# Shaping a minibinder for a bacterial glutathione peroxidase

The target is a glutathione peroxidase from Pseudomonadota, a member of an enzyme family that reduces peroxides. The binding site consists mostly of loops, where aromatic side chains lie among small polar residues and exposed backbone.

The target sequence: MIKQLFGLVLSFFSAASVLAEPVAGSATDNGCPAALNFTLRELGSEKRVNLCEAYKGKVVLMVNTASKCGFTPQFDGLEKLYSDYKDRGLVVLGFPSNDFAGQDPGSEKEIKDFCELTYGVKFPMFEKTQVLKDNASPLYKVLGEMAGEHPSWNFHKYVLNTKGELIGSFSSFVTPQSDKLVKLIEANLP

The starting design, a helical minibinder of 63 residues: SRDEDIAEMEALFKKWGDRAATPEMQELFRKMMKVMDDPDNDEPFQEYKKAMLKKKAEFEAEE

Here is the predicted structure of the unmutated complex.
Amino acid sequence: MIKQLFGLVLSFFSAASVLAEPVAGSATDNGCPAALNFTLRELGSEKRVNLCEAYKGKVVLMVNTASKCGFTPQFDGLEKLYSDYKDRGLVVLGFPSNDFAGQDPGSEKEIKDFCELTYGVKFPMFEKTQVLKDNASPLYKVLGEMAGEHPSWNFHKYVLNTKGELIGSFSSFVTPQSDKLVKLIEANLP
Amino acid sequence: SRDEDIAEMEALFKKWGDRAATPEMQELFRKMMKVMDDPDNDEPFQEYKKAMLKKKAEFEAEE
């Protein structure tokens, strides 16, 4: 009697939220993960941040944001998530975008002031970013290709593990405190 | 389940969300988002879902 070589065969239904396997992206010339191989400007500043140098080795939550969106209260949840986990190796990166219904039309200074004054945001925020498939910034083009989906609305969430591999892609409806998102982050903290 | 409802709502929102974003729908949406972290408070989610399904039916009838 021949035993099965693979043991128990599990049926896998991949939700768009949590990936079945980490996605590394294309190889880079400098050893940086593809999703972190960018230098971006901080929101409302001339300071530039190399994402690889700053965040390699952390779990990275990347979120396209808007100040005039019905999901905008998620800033409070994102800040709480960052505050709770930053000392355990999480970073949250915010990318303001006006791509969805013009819901972030303000200047970078206005966006920065709104985030700081209304929600007390302490996590890094970056320059205004295009996120729609047809006009995506280089970062969001890479993320969309790795995930097999681009943001459908404000507050879409991509999660990278400590190797910079994509492990989750979560719609706007998945809050910062959702069990699925929090458990994925906790399981991957260094 | 909430996860199944989220998946259905995501599909509806992706296709119809912008077209359905009347002031009334935006208020329902805001109420839903206030309770998304509370699994025991499903009523605002079901109210928004029902309203979106109605919008979908109206838009499909306009073809």

All structures and changes in binding described here come from computation, not measurement. Each design makes one or two swaps in the binder and is compared with the running best, which is initially the starting design.

## 1. Glu10 and Phe29

In helix 1, Glu10 rests against target Ser171, while Phe29 in helix 2 meets target Gly70, Phe71 and Phe173. What happens with threonine in place of Glu10 and histidine in place of Phe29?

Predicted binding is essentially unchanged, and neither swap is kept. Thr10 hydrogen-bonds to target Ser171, and His29 gives up target Phe173 but bonds to the backbone of Gly70. The polar gains may offset the lost packing.

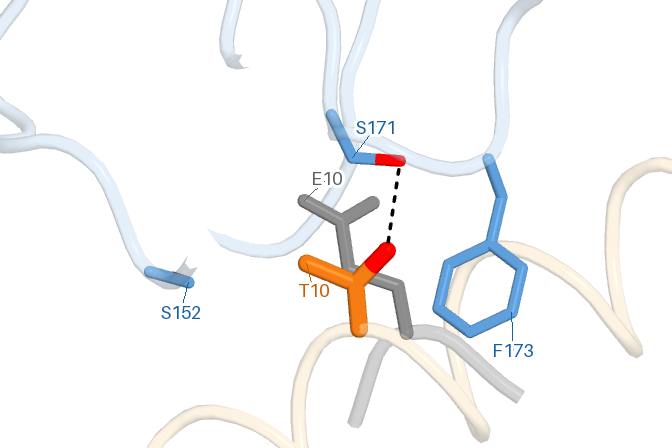
Threonine (orange) in place of Glu10 (gray), with target Ser152, Ser171 and Phe173 in blue. Each close-up shows one of several predicted models, with close polar atoms joined by dashes; the discussion ignores those that don't recur across predictions.

## 2. Met33 and Asp37

Met33 in helix 2 touches target Phe71, and Asp37 in the following loop hydrogen-bonds to target Thr175. How does leucine fare in place of each?

The pair is predicted to be damaging and is dropped. No reliable bound arrangement emerges. Leucine cannot form aspartate's side-chain hydrogen bond, though either swap could be responsible.

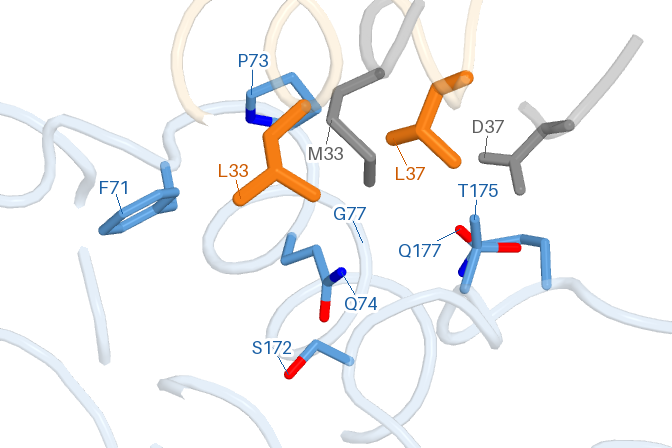
Leucines in place of Met33 and Asp37, with target Phe71, Gln74 and Thr175.

## 3. Asp37

What about asparagine in place of Asp37, putting a neutral group of similar shape beside target Thr175?

Predicted affinity is lower, so aspartate stays. The binder cannot be placed with confidence. Since asparagine can also hydrogen-bond, this spot may need the negative charge or both acceptor oxygens.

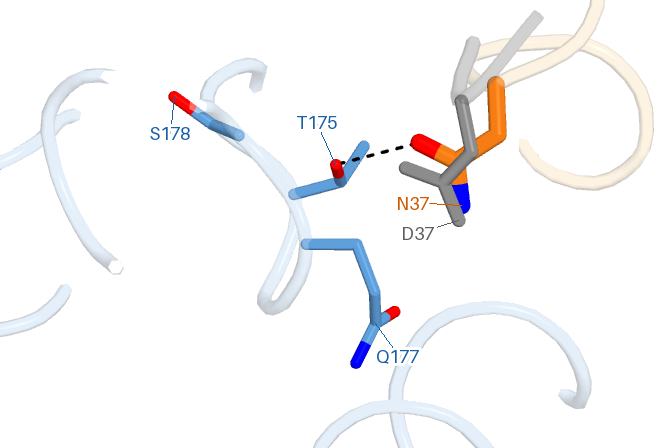
Asparagine in place of Asp37, with target Thr175, Gln177 and Ser178.

## 4. Phe13 and Phe29

Phe13 in helix 1 contacts target Phe71, Trp153 and Phe173, sharing both phenylalanines with binder Phe29. What follows from methionine in place of Phe13 and asparagine in place of Phe29?

Predicted binding is reduced, and the running best stands. The fit is uncertain, but removing both rings may leave the target's aromatic patch poorly covered.

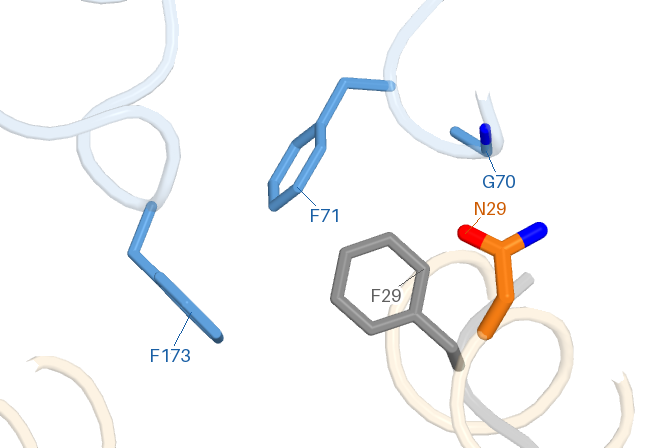
Asparagine in place of Phe29, with target Gly70, Phe71 and Phe173.

## 5. Lys14

Lys14 in helix 1 lies against target Ser152. Does asparagine in place of Lys14 make a difference?

The swap is predicted to be tolerated, but is not adopted. Asn14 only grazes the serine. Helix 1 loses other contacts while helix 2 gains some, suggesting a shift with little net cost.

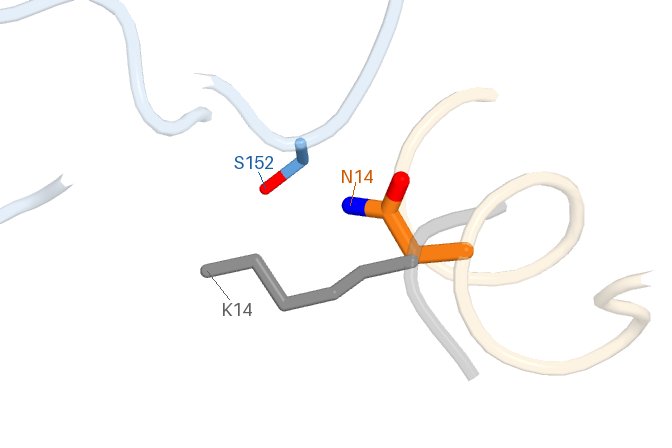
Asparagine in place of Lys14, with target Ser152.

## 6. Asp18 and Asp37

Asp18 in helix 1 touches target Trp153, and Asp37 bonds to target Thr175. What comes of tyrosine in place of Asp18 and proline in place of Asp37?

This design has lower predicted affinity and is set aside. Its contacts are unresolved. Proline removes a hydrogen-bonding group and constrains the loop, which could explain the loss, although tyrosine's bulk may contribute.

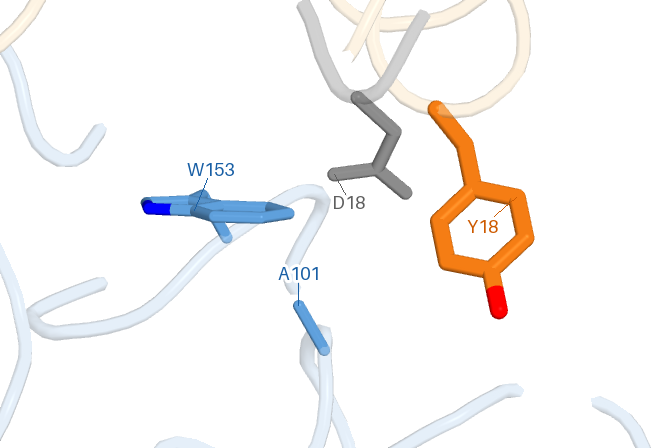
Tyrosine in place of Asp18, with target Ala101 and Trp153.

## 7. Asp3 and Glu10

In helix 1, Asp3 forms a salt bridge with target Lys180, and Glu10 meets target Ser171. What if the acids trade lengths, with glutamate in place of Asp3 and aspartate in place of Glu10?

Predicted binding stays about level, so the running best remains. Glu3 scarcely reaches the lysine, while Asp10 hydrogen-bonds to the serine. That bond and gains elsewhere, including a salt bridge from Lys14 to target Glu149, may compensate.

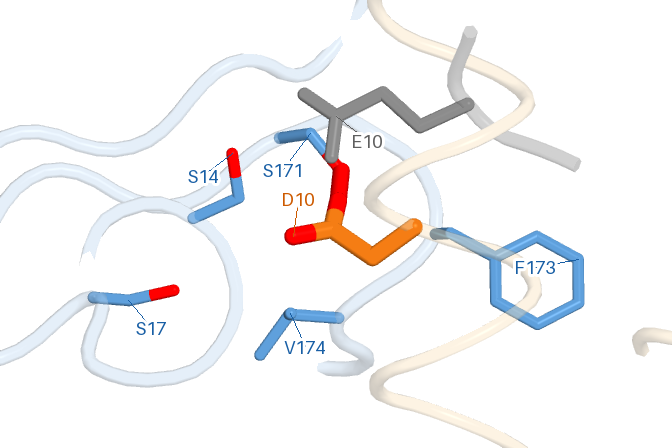
Aspartate in place of Glu10, with target Ser171, Phe173 and Val174.

## 8. Glu27 and Val35

Neither of these helix 2 residues touches the target consistently. How does the binder respond to alanine in place of Glu27 and glycine in place of Val35?

Together the swaps are predicted to be damaging, and both are discarded. There is no dependable model of the complex, and the old contacts offer no explanation. Glycine may destabilize the helix.

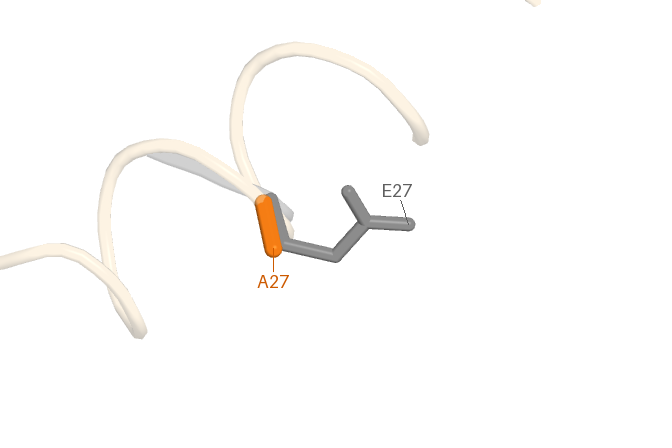
Alanine in place of Glu27, with no target residue near enough to show.

## 9. Glu10

What does reversing the charge beside target Ser171 do, with arginine in place of Glu10?

It reduces predicted binding, and the swap is not kept. The binder's position becomes uncertain. Threonine and aspartate appear here in tolerated pairs, so arginine's length or positive charge is the likely difficulty.

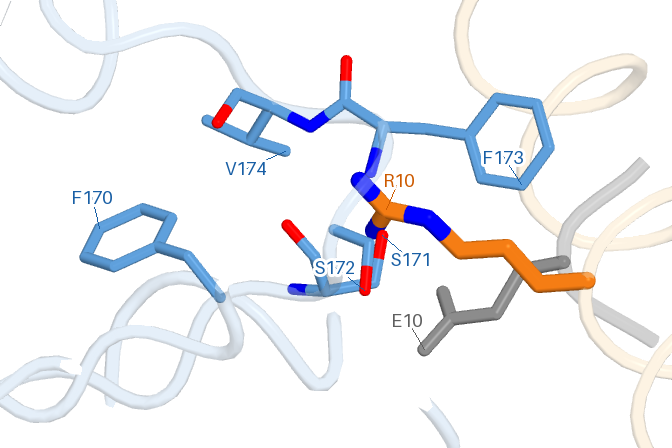
Arginine in place of Glu10, with target Ser171, Ser172 and Phe173.

## 10. Glu10 and Phe13

Glu10 touches target Ser171, and one helical turn away Phe13 meets target Phe71, Trp153 and Phe173. What happens with aspartate in place of Glu10 and leucine in place of Phe13?

Predicted binding is greatly improved, and this becomes the running best. Asp10 contacts target Ala15 and Ser171, while Leu13 retains target Trp153 and Phe173. Binder Ile6, Gln26 and Met52 gain contacts with target Val174, Gln103 and Phe173, respectively. The smaller side chains may let the helices settle closer, though neither swap is tested alone.

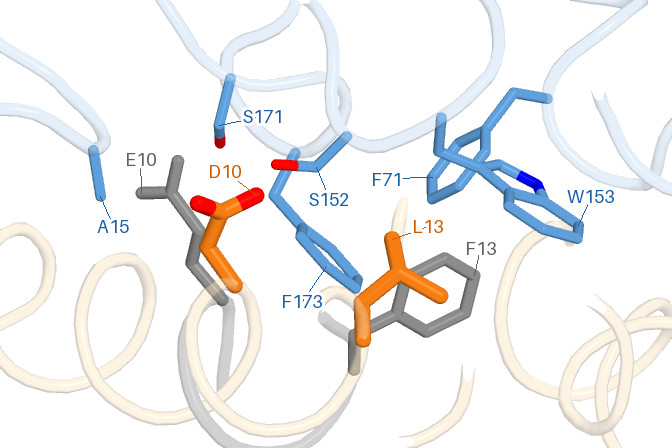
Leucine in place of Phe13 and aspartate in place of Glu10, with target Trp153, Ser171 and Phe173.

## 11. Gln26 and Asp37

Gln26 in helix 2 now hydrogen-bonds to target Gln103 and the Gly70 backbone, while Asp37 still bonds to target Thr175. How do histidine in place of Gln26 and leucine in place of Asp37 fare?

Predicted affinity is much lower, and neither is carried forward. No clear binding geometry emerges. Hydrogen bonds may be disrupted at both positions, but their shares cannot be separated.

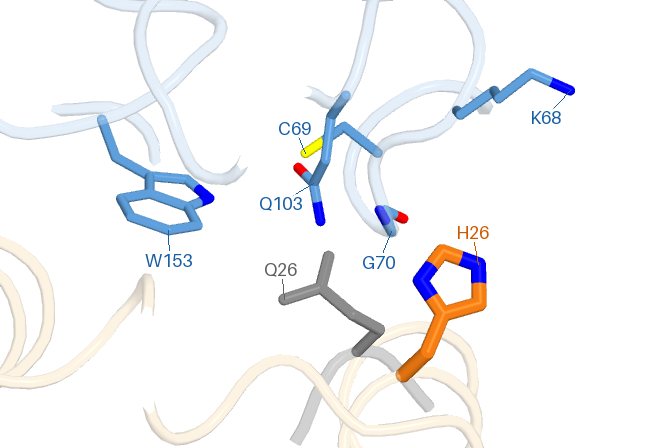
Histidine in place of Gln26, with target Gly70, Gln103 and Trp153.

## 12. Ala7 and Met32

Ala7 in helix 1 has no lasting target contact, whereas Met32 in helix 2 leans on target Phe173. What is the effect of leucine in place of Ala7 and tryptophan in place of Met32?

The combination is predicted to be severely damaging and is dropped. The complex is poorly defined. Both swaps add bulk, which might crowd the interface or the binder's own core.

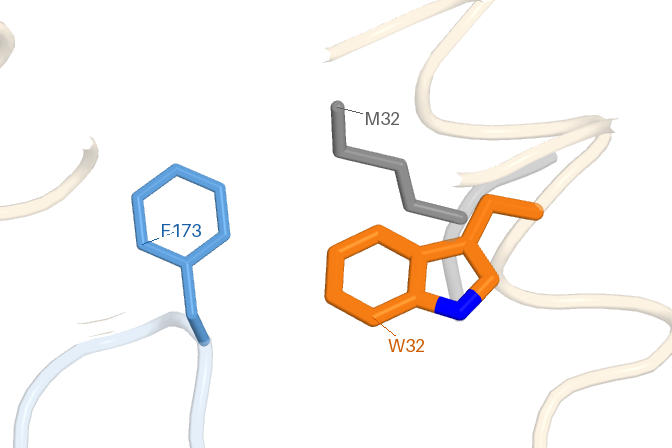
Tryptophan in place of Met32, with target Phe173.

## 13. Phe29

Phe29 spans target Gly70, Phe71 and Phe173. What does a larger ring do, with tryptophan in place of Phe29?

Predicted binding is reduced, so phenylalanine stays. Trp29 retains both aromatic partners but loses the glycine. Binder Met32 and Met52 also lose target Phe173, and Ile6 loses target Val174, as though the ring props the surfaces apart.

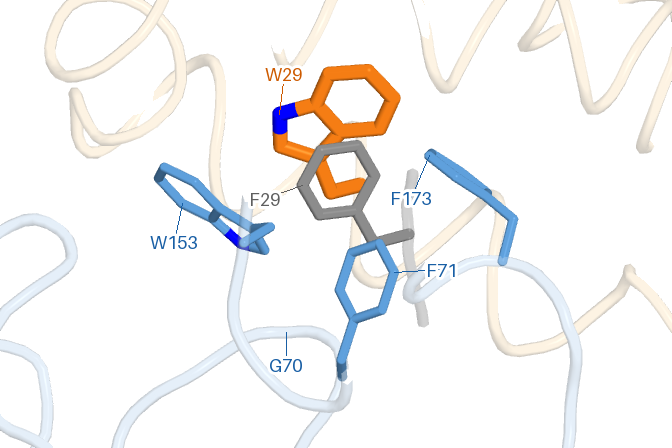
Tryptophan in place of Phe29, with target Gly70, Phe71 and Phe173.

## 14. Met9 and Leu13

Both helix 1 residues touch target Phe173, and Leu13 also meets target Trp153. What results from alanine in place of Met9 and phenylalanine in place of Leu13?

Predicted affinity is far lower, leaving the running best as it is. Without a trustworthy arrangement the cause is unclear: alanine may leave a gap, and the restored ring may undo a closer fit.

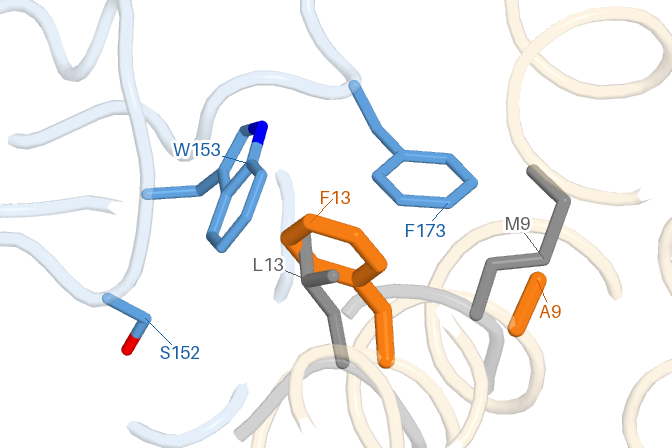
Phenylalanine in place of Leu13 and alanine in place of Met9, with target Ser152, Trp153 and Phe173.

## 15. Met52

Met52 reaches target Phe173 from helix 3. How does phenylalanine in place of Met52 compare?

The swap is predicted to be advantageous and joins the running best. Phe52 keeps the same partner, and binder Asp10 gains a hydrogen bond to target Ser152. A rigid ring probably fits this aromatic neighbor more snugly than flexible methionine does.

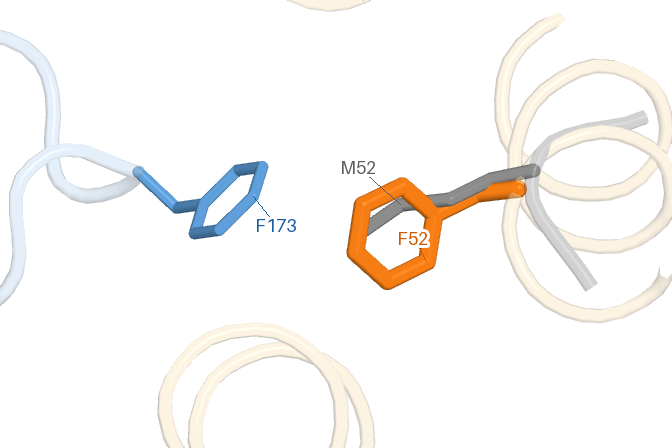
Phenylalanine in place of Met52, with target Phe173.

## 16. Asp18

Asp18 now sits against target Ala101 and hydrogen-bonds to its backbone. What happens with phenylalanine in place of Asp18?

Predicted binding is sharply reduced, and the swap is discarded. No convincing placement is found. A bulky ring with no hydrogen-bonding group is probably a poor partner for exposed backbone.

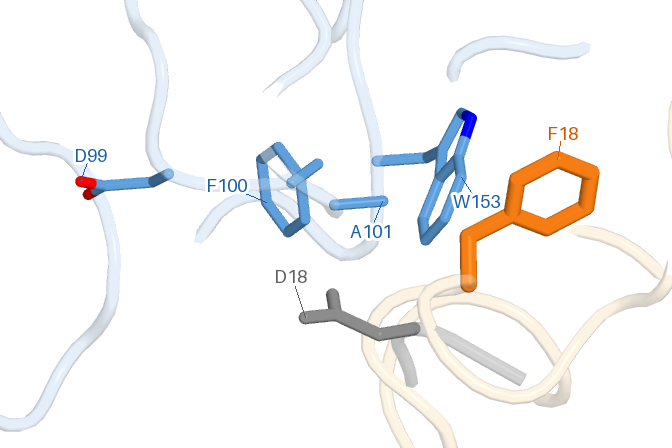
Phenylalanine in place of Asp18, with target Phe100, Ala101 and Trp153.

## 17. Ile6

Ile6 in helix 1 nestles against target Phe173 and Val174. What does serine in place of Ile6 do?

Predicted affinity is much lower, so isoleucine stays. Ser6 still touches the phenylalanine but loses the valine, and Asp10 loses its bond to target Ser152. Small, polar serine likely covers this hydrophobic surface poorly.

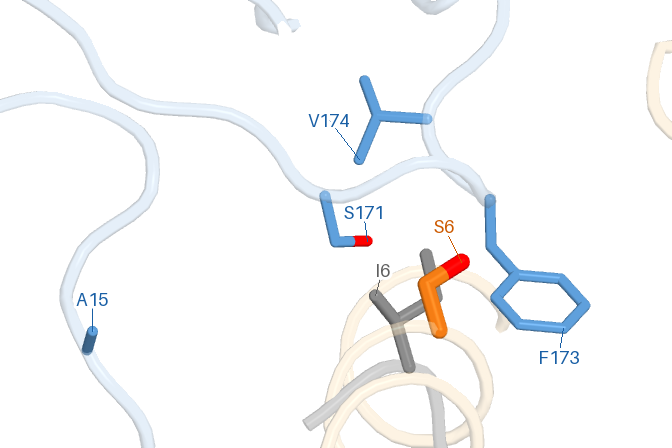
Serine in place of Ile6, with target Phe173 and Val174.

## 18. Asp18 and Phe29

Asp18 bonds to the backbone of target Ala101, while Phe29 now contacts target Gly70, Phe71, Trp153 and Phe173. How does glutamine fare in place of each?

Predicted binding is improved, and both swaps enter the running best. Gln18 touches the alanine without the hydrogen bond. Gln29 bonds to the backbone of target Gly70 and keeps Phe71. Binder Phe45 and Tyr48 now reach target Phe173, and Met32 gains target Phe71, although Ile6 and Asp10 lose some contacts. The new bond and repacking may outweigh those losses, but the credit belongs to the pair.

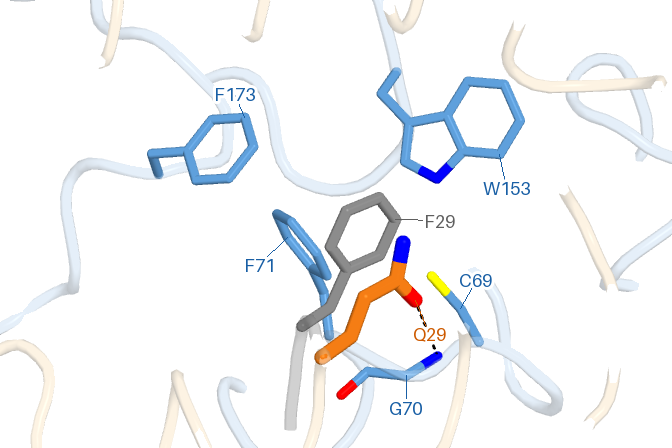
Glutamine in place of Phe29, with target Gly70, Phe71 and Phe173.

## The overall picture

Design 18 is the best overall, with a confidently modelled interface and far higher predicted affinity than the start. It carries Asp10, Leu13, Gln18, Gln29 and Phe52.

Its sequence: SRDEDIAEMDALLKKWGQRAATPEMQELQRKMMKVMDDPDNDEPFQEYKKAFLKKKAEFEAEE

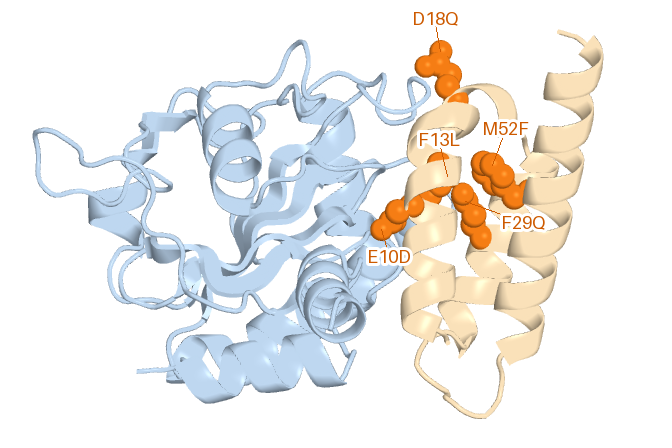
The whole final complex, with the target pale blue, the binder pale orange and side chains that differ from the start as orange spheres.

The predictions favor a hydrophobic cradle around target Phe173, formed by binder Ile6, Met9, Leu13, Met32, Met36, Phe45 and Tyr48. Leu13 also covers target Trp153, while Met32 and Met33 cover target Phe71. Phenylalanine is favored at binder position 52, although it shows no steady target contact in the final complex.

Around that cradle, the favored design uses polar side chains: Asp37 bonds to target Thr175, Gln29 to the target Gly70 backbone and Asp10 to target Ser171. Gln18 rests on target Ala101. The salt bridge from Asp3 to target Lys180 appears dispensable.

Single swaps in the binder argue against serine at position 6, arginine at 10, phenylalanine at 18, tryptophan at 29 and even asparagine at 37. Paired swaps add weaker cautions about shrinking Met9, enlarging Met32 or putting glycine in helix 2. Overall, the predictions favor closely fitted nonpolar side chains over the target's rings, bordered by hydrogen bonds to its loops.